Interface substitutions in a minibinder designed against a phosphocarrier protein

The target was the phosphocarrier protein from Verrucomicrobiota, modelled with the sequence: MSIQKELTIRNKMGMHARPAAQFVKRASKYQCDVWVEKDDEPVNGKSIMGLMMLAAGRGETIKIIADGSDAEAAVADLEELVTSGFGDSE

The starting minibinder had the sequence: GPSSLFDFDSEELLREFEAFAEELKRRAERGEDEEEVIKRIESFKRVLREVKEEFKNREGSDDISSELDDLLSFADEILEKLRRRLRNQ

The predicted pose of the binder on its target:
């Protein structure tokens, strides 16, 4: 089962080290594959390096792509993280 | 919070960095897409510096900091070879 969701980065510093670590920790709880795309360039959503290389800044749109039996739960969890600004402006 | 970079297995993170650095070296040796490879090495160096900053002042981080410095030096060597090659074209 494949689920996709487009989200806008809200935190000031965007997808740098700490937000990337938060994302990976949540994504890694799920069995599904998780990918994150910016400008049609996908990275592994379970890789801190991959997310940091994405360099997604505030106001930019990312697409979360999850594929597997728990993809719906993963996307919902990750959507909450992203829309909360990775726990506000930290 | 508990979802910080410090919660991750630093050995696994370093292994990912090392594999990426080797891939950049292999692409540089092939001599294809040199400008793109330079761009990716510069981005990789930015990531390495950011991770090193996250471990700054953390007790017991001297080993990972040294490994990150080694990776930065490795990336610089690749960059210099590529830049020299482009100057000679």
């Amino acid at each position: 089962m494949s689920i996709q969701k487009e989200l806008t980065i809200r935190n000031k510093m965007g997808m740098h080290a700490r937000p990337a670590a938060q994302f990976v920790k949540r994504a890694s709880k799920y069995q599904c594959d998780v990918w994150v795309e910016k400008d049609d360039e996908p990275v592994n959503g379970k890789s801190i390096m991959g997310l940091m290389m994405l360099a997604a800044g505030r106001g930019e749109t990312i697409k979360i792509i999850a594929d597997g039996s728990d993809a719906e739960a993963a996307v919902a969890d990750l959507e909450e993280l992203v829309t909360s600004g990775f726990g506000d402006s930290e | 919070g508990p979802s910080s970079l410090f919660d991750f297995d630093s050995e696994e993170l370093l292994r990912e960095f090392e594999a990426f650095a080797e891939e950049l070296k292999r692409r540089a040796e092939r001599g294809e897409d040199e400008e793109e490879v330079i761009k990716r090495i510069e981005s990789f160096k930015r990531v390495l510096r950011e991770v090193k900053e996250e471990f700054k002042n953390r007790e017991g981080s001297d080993d990972i900091s040294s490994e990150l410095d080694d990776l930065l030096s490795f990336a610089d060597e690749i960059l210099e070879k590529l830049r020299r090659r482009l100057r000679n074209q």

All structures and binding outcomes described here were predicted by computation, and none was measured in the laboratory.

Should F8L/R46A be adopted in the binder, the prediction was that the target would be held more weakly than by the starting design, the initial incumbent. In the binder's N-terminal loop, F8 had rested against target A21, V24, K25 and I48; the smaller leucine reached only A21 and I48. R46, in the binder's second helix, had merely grazed the target, so the lost aromatic ring seemed the likelier cause. Neither substitution was kept.

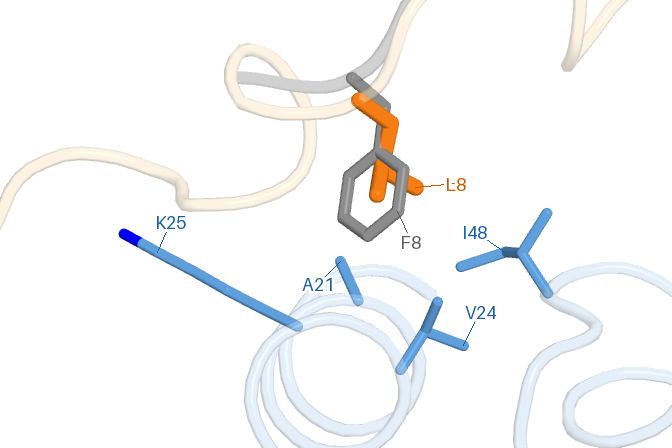
F8L is shown beside target A21, V24, K25 and I48, with the old side chain in gray, the new one in orange and target residues in blue. Each close-up shows one of several predicted models, with close polar atoms joined by dashes; only those that persist from model to model count as bonds in the text.

The binder was changed by F8G/R40Q, and what followed for predicted binding was impairment. Glycine, which has no side chain, kept no lasting contact with the patch that F8 had covered, and the salt bridge from binder D7 to target K25 disappeared. Binder F6 came to lie against target I48, apparently without making up the loss. Position 40, in the second helix, only skimmed target M53 with either residue, which again pointed to F8. The incumbent stood.

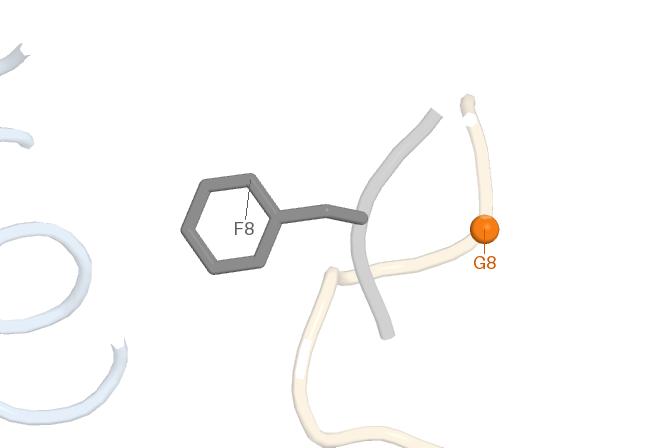
F8G is shown with the old binder laid onto the new pose and no target residue near enough to be drawn.

When the L5I/E16Y design was assessed, it was predicted to bind far less strongly than the incumbent and was discarded. Binder L5, in the loop, had touched target I48, while E16, in the first helix, had hydrogen-bonded to target S47 and lain against M49. A bulky tyrosine might fit poorly where a carboxylate met a serine, but the complex could not be modelled reliably enough to tell.

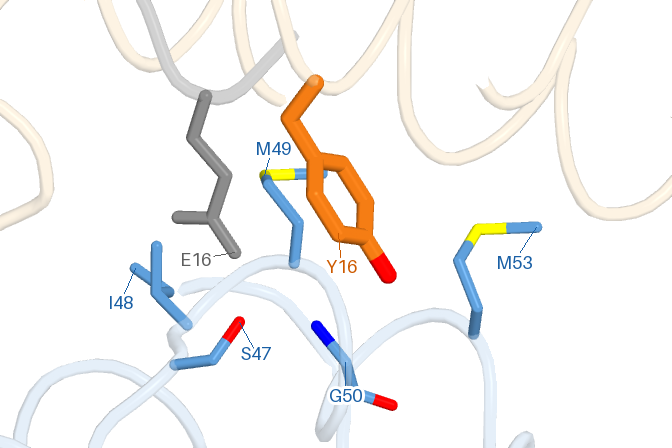
E16Y is shown with target S47, I48, M49, G50 and M53.

In the F20L/E50L design, predicted recognition of the target was much poorer than in the incumbent, which was retained. F20, in the first helix, had covered target M49 and M53. E50, in the second, had contacted target H16, A17 and M52 and accepted a hydrogen bond from the A17 backbone. Leucine offers less surface than phenylalanine and its side chain cannot accept such a bond, although without a dependable new binding arrangement both explanations remained conjecture.

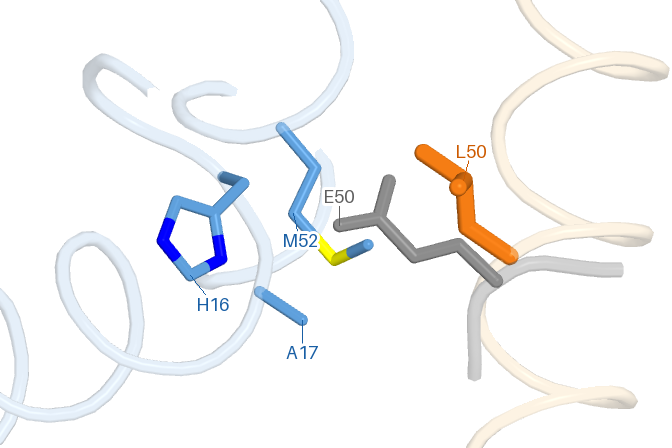
E50L is shown next to target H16, A17 and M52.

In the calculations, F17Q/E54Q appeared to compromise binding severely, and the pair was dropped. Glutamine at position 17 of the first helix still met target M49, but offered a polar amide to a side chain that pairs well with aromatic rings. In the second helix, Q54 stayed against target A17 but lost both packing and the salt bridge with target R18, as might be expected on removing the negative charge. Either loss could have mattered.

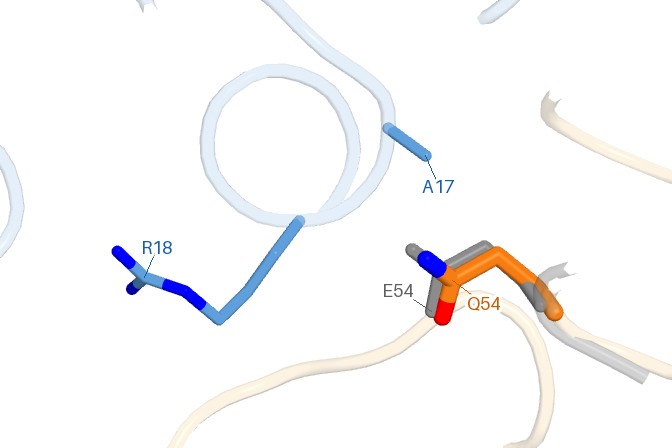
E54Q is shown beside target A17 and R18.

Were L5Q/E16Y adopted, the target was expected to be held far more weakly, so the incumbent remained. No trustworthy placement emerged to show what became of the contact between binder L5 and target I48, or of the bond between binder E16 and target S47. The similar result with L5I/E16Y cast suspicion on the shared tyrosine, although both designs had also removed L5.

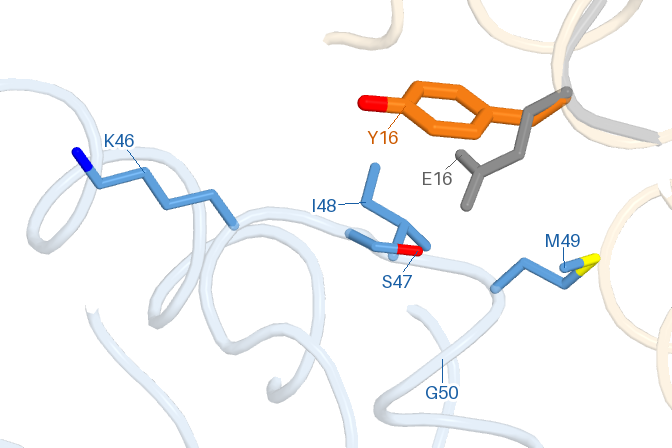
E16Y is shown with the variant laid onto the earlier design's pose, near target K46, S47, I48, M49 and G50.

The binder was altered by S43I/V47A, and a large enhancement of computed binding followed. Both positions lay in the second helix, facing the target's methionines. I43 met target M53, as serine had, but with a larger nonpolar surface. V47 had touched target M52 and M53, whereas A47 touched M49 and M52. In the loop, binder S4 gained target A21 and Q22 and binder L5 gained A21, although S3 left Q22 and binder E50 and E54 no longer leaned on target A17. Isoleucine may have buried M53 better while alanine let the helix settle, but their contributions could not be separated. This design became the incumbent.

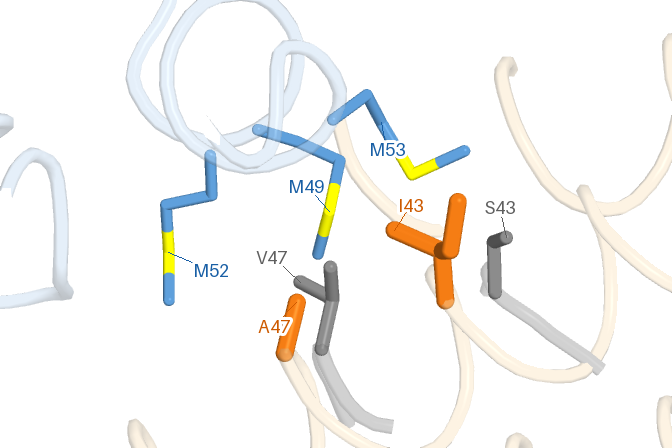
V47A and S43I are shown with target M49, M52 and M53.

On assessment, the L5M/D7E design bound far less strongly than the incumbent in the model and was set aside. L5 had rested on target A21 and I48, and D7 had paired with target K25; neither replacement held a stable contact. Binder S4 also lost target Q22, and F8 lost K25. Although hydrophobicity and charge were conserved, the longer, more flexible side chains seemed to unsettle the loop.

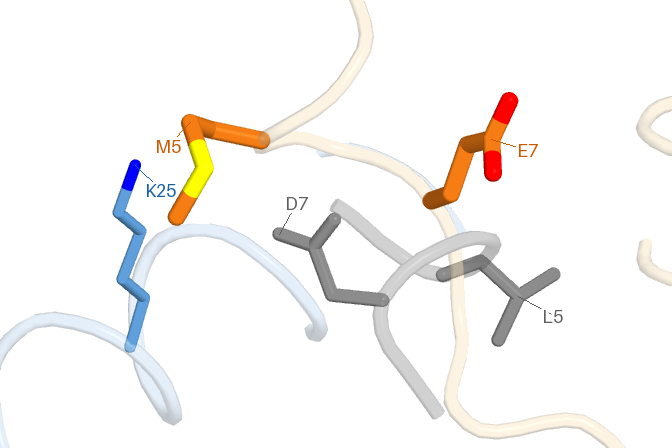
L5M and D7E are shown near target K25, with the old binder laid onto the new pose.

With L48M/E50Y, modelled recognition of the target fell far below that of the incumbent. Binder L48, in the second helix, had reached target M49, whereas methionine found no consistent partner. Y50 lay against target H16 and A17 but gave up the glutamate's contact with M52 and its hydrogen bond to the A17 backbone. Ring packing was plausibly a poor exchange for that bond, though the loss at position 48 may have contributed. Neither substitution was carried forward.

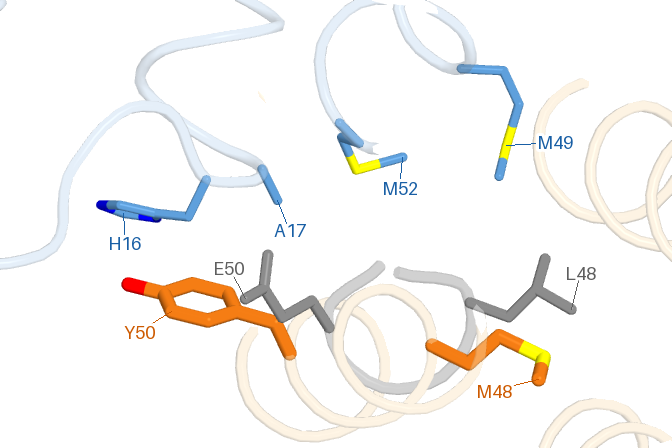
E50Y and L48M are shown with target H16, A17, M49 and M52.

According to the predictions, S4P/L24F appeared to boost binding. In the loop, P4 kept the serine's contacts with target A21 and Q22 and added R18. Proline supplies a nonpolar ring and restricts the backbone, so it may have steadied the loop against this target helix. F24, in the binder's first helix, just brushed target M53, where leucine had made no lasting contact. The contacts suggested a greater role for proline, but neither substitution was tested alone. Both joined S43I/V47A in the new incumbent.

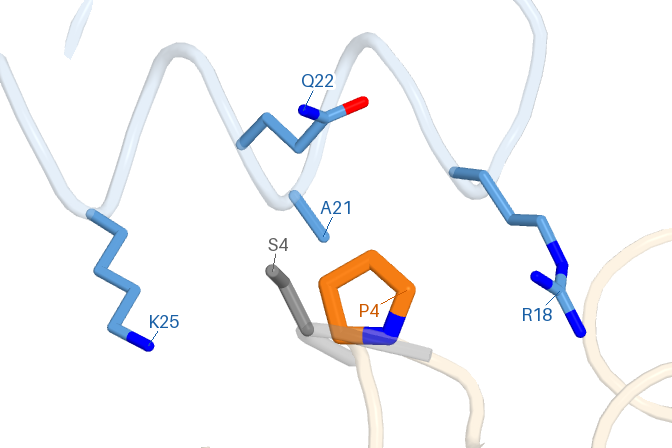
S4P is shown beside target R18, A21, Q22 and K25.

Should L5E/E50V be adopted, the model indicated, the target would be held much more weakly. Charged E5 left the nonpolar site formed by target A21 and I48 and made only glancing contacts. The binder's loop rearranged, with F6 meeting target A17 and I48, P4 losing R18 and A21, and D7 losing its salt bridge. V50 touched target A17 but lacked the hydrogen bond to its backbone and the contact with M52. Both sites thus seemed to suffer, and the incumbent was kept.

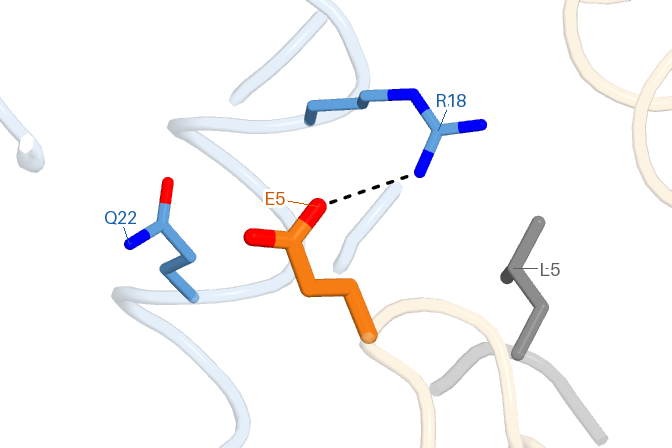
L5E is shown near target R18 and Q22, with the old binder laid onto the new pose.

The binder was changed by G1N/R40M, with essentially no net effect on predicted binding. The N-terminal residue only grazed target R18 in either form. R40 had lain against target M53 and hydrogen-bonded to its backbone, whereas M40 scarcely reached it, suggesting that this bond contributed little. The incumbent stayed in place.

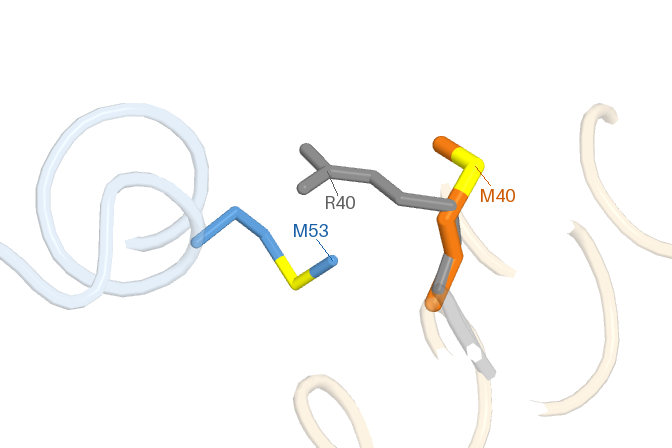
R40M is shown next to target M53.

Binding was assessed for L5E/F8L, which was computed to bind less strongly than the incumbent and was not retained. E5 exchanged target A21 and I48 for R18, and L8 again fell short of target V24 and K25. Binder F6 moved onto target A17, A21 and I48, while P4 lost R18 and A21. The recruited ring apparently could not replace the hydrophobic cover given by L5 and F8. The milder decline than with L5E/E50V hinted that E50V had carried a cost of its own.

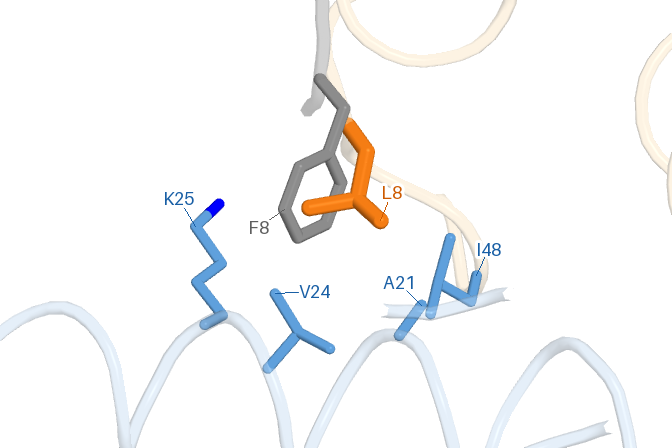
F8L is shown with target A21, V24, K25 and I48.

In the F17I/I43M design, recognition of the target was predicted to be poorer than in the incumbent, which stood. I17 still met target M49 and M43 still met target M53, so the direct contacts did not explain the result. Elsewhere, binder F20 lost target G50, A47 lost M49 and R40 lost its bond to M53, while binder E36 approached the like-charged target E41. Side chains of a different shape may have shifted the seating of the helices.

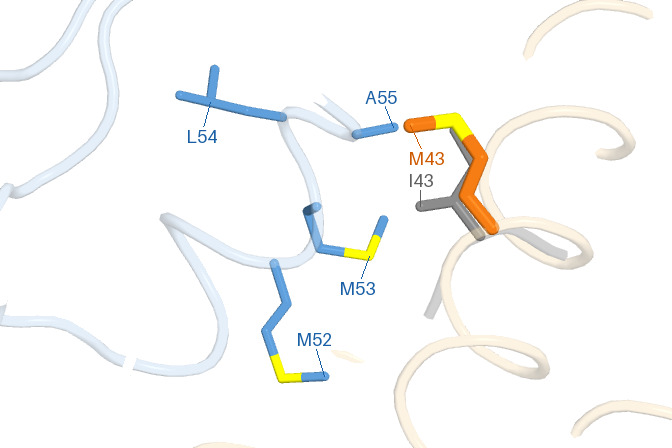
I43M is shown beside target M52, M53, L54 and A55.

In the calculations, P4Y/A47I appeared to weaken binding greatly, and the design was discarded. Y4 kept none of the proline's contacts with target R18, A21 and Q22. I47 added target M53 to M49 and M52, but binder L48 lost M49, F8 lost K25 and E16 lost its hydrogen bond to the backbone of target I48. The branched side chain may have propped the helix away from the methionines, although removal of the proline could also account for the decline.

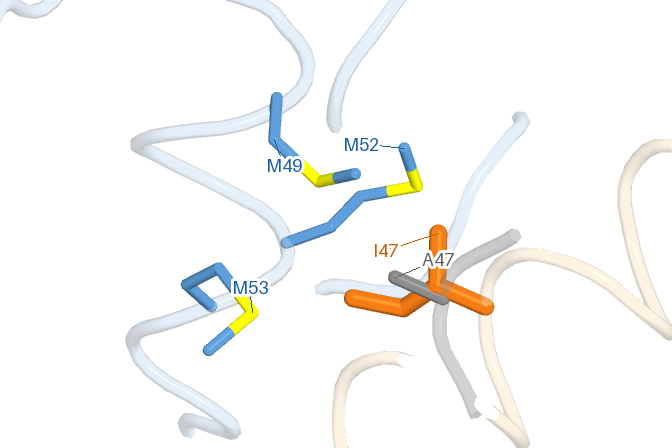
A47I is shown with target M49, M52 and M53.

Were S3Y/A47Y adopted, a far weaker hold on the target was predicted. Loop position 3 only brushed target R18 before and after. Y47 kept target M49 and M52, added H16 and M53, and hydrogen-bonded to the M52 backbone. New hydrogen bonds also linked binder P2 to target R18 and binder E50 to target H16. However, binder L48 parted from M49, and E50 and V51 from M52. The large ring seemed to win its contacts at the expense of its neighbours' fit, and the incumbent remained.

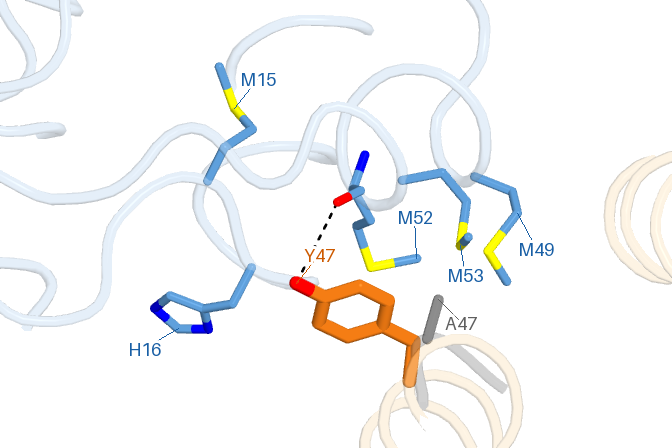
A47Y is shown among target M15, H16, M49, M52 and M53.

The binder was modified by F8V/E50Y, and the computed consequence was a severe impairment of binding. Of the target patch beneath F8, valine reached only I48. Y50 lay against target A17, R18 and M52 but lacked the hydrogen bond to the A17 backbone. Binder E16 also lost its packing with target S47 and its bond to I48, and F20 lost target G50. The pair was rejected, in a result consistent with earlier signs that position 8 needed a broad ring and position 50 a carboxylate.

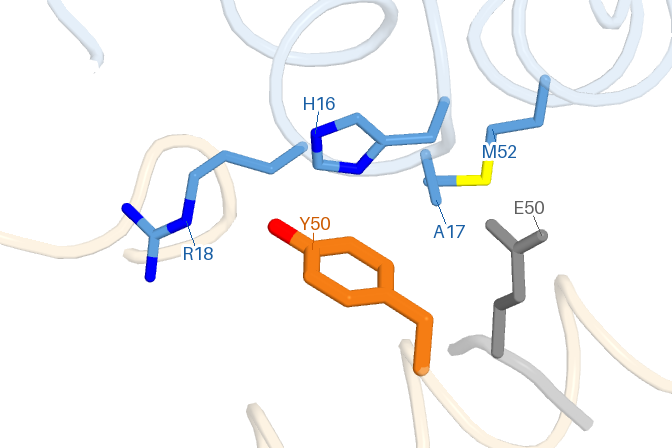
E50Y is shown beside target H16, A17, R18 and M52.

When F20H/L48I was assessed, it was predicted to bind less strongly than the incumbent and was not kept. F20 had spanned target M49, G50 and M53, whereas the smaller, more polar histidine touched only M49. Isoleucine at binder position 48 lost the leucine's contact with target M49. Both substitutions presumably left the methionines less well covered.

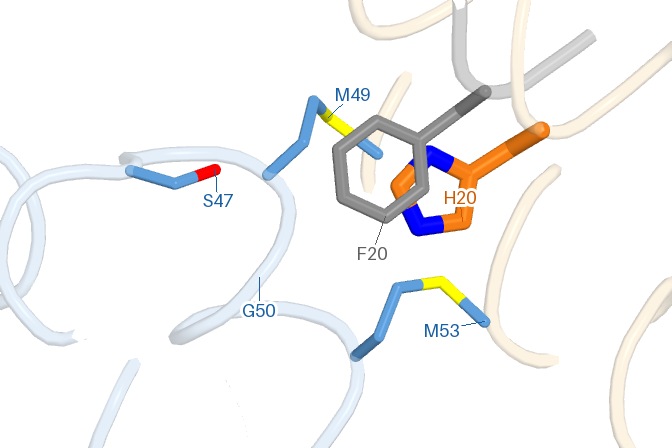
F20H is shown with target S47, M49, G50 and M53.

In the D7S/R40E design, predicted recognition of the target was about equal to that of the incumbent, which was retained. S7 lost the salt bridge to target K25 and only skimmed it, while E40 lost the hydrogen bond to target M53 and hardly touched it. Both polar interactions therefore seemed dispensable. By inference, the decline with L5M/D7E had involved more than the broken salt bridge.

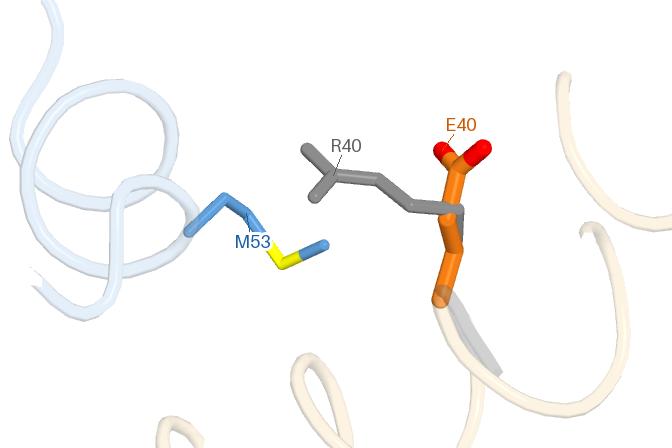
R40E is shown next to target M53.

The best design overall carried S4P/L24F/S43I/V47A. It was predicted to bind far better than the starting design, and its interface was modelled with confidence. Its sequence was: GPSPLFDFDSEELLREFEAFAEEFKRRAERGEDEEEVIKRIEIFKRALREVKEEFKNREGSDDISSELDDLLSFADEILEKLRRRLRNQ

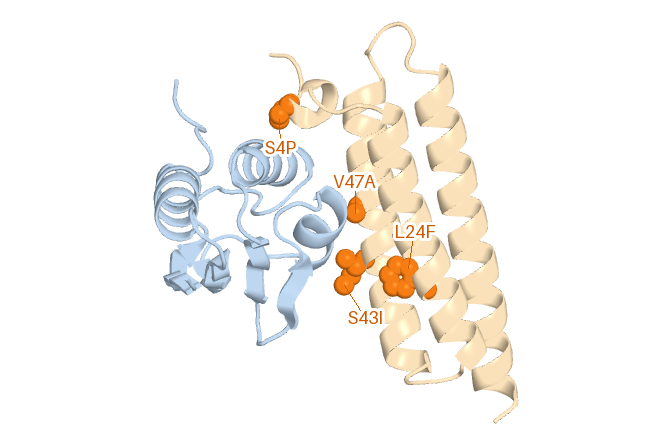
The whole final complex is shown with the target in pale blue, the binder in pale orange and the side chains that differ from the start as orange spheres.

Taken together, the predictions favored a binder that enclosed target M49, M52 and M53 in closely fitting hydrophobic side chains. These were F17 and F20 from the first helix, and I43, F44, A47, L48 and V51 from the second, although F44 and V51 were never varied. Position 47 appeared best kept small, since designs with isoleucine or tyrosine there reached more of the target from that position yet fared much worse. Over target A21, V24 and I48, the predictions favored a loop with proline at binder position 4, leucine at 5 and phenylalanine at 8.

Around these nonpolar surfaces, the favored design kept binder E16 bonded to target S47 and the backbone of I48 and M49, binder E50 bonded to the backbone of target A17, and binder E54 paired with target R18. Binder positions 1 and 40 tolerated change, and position 7 accepted serine. Because substitutions always came in pairs, each positional preference remained an inference. Within that limit, the predictions argued against replacing those glutamates, shrinking the interface phenylalanines, adding bulk at position 47 or placing a charge at position 5, and against assuming that similar hydrophobic residues were interchangeable at positions 5, 43 and 48.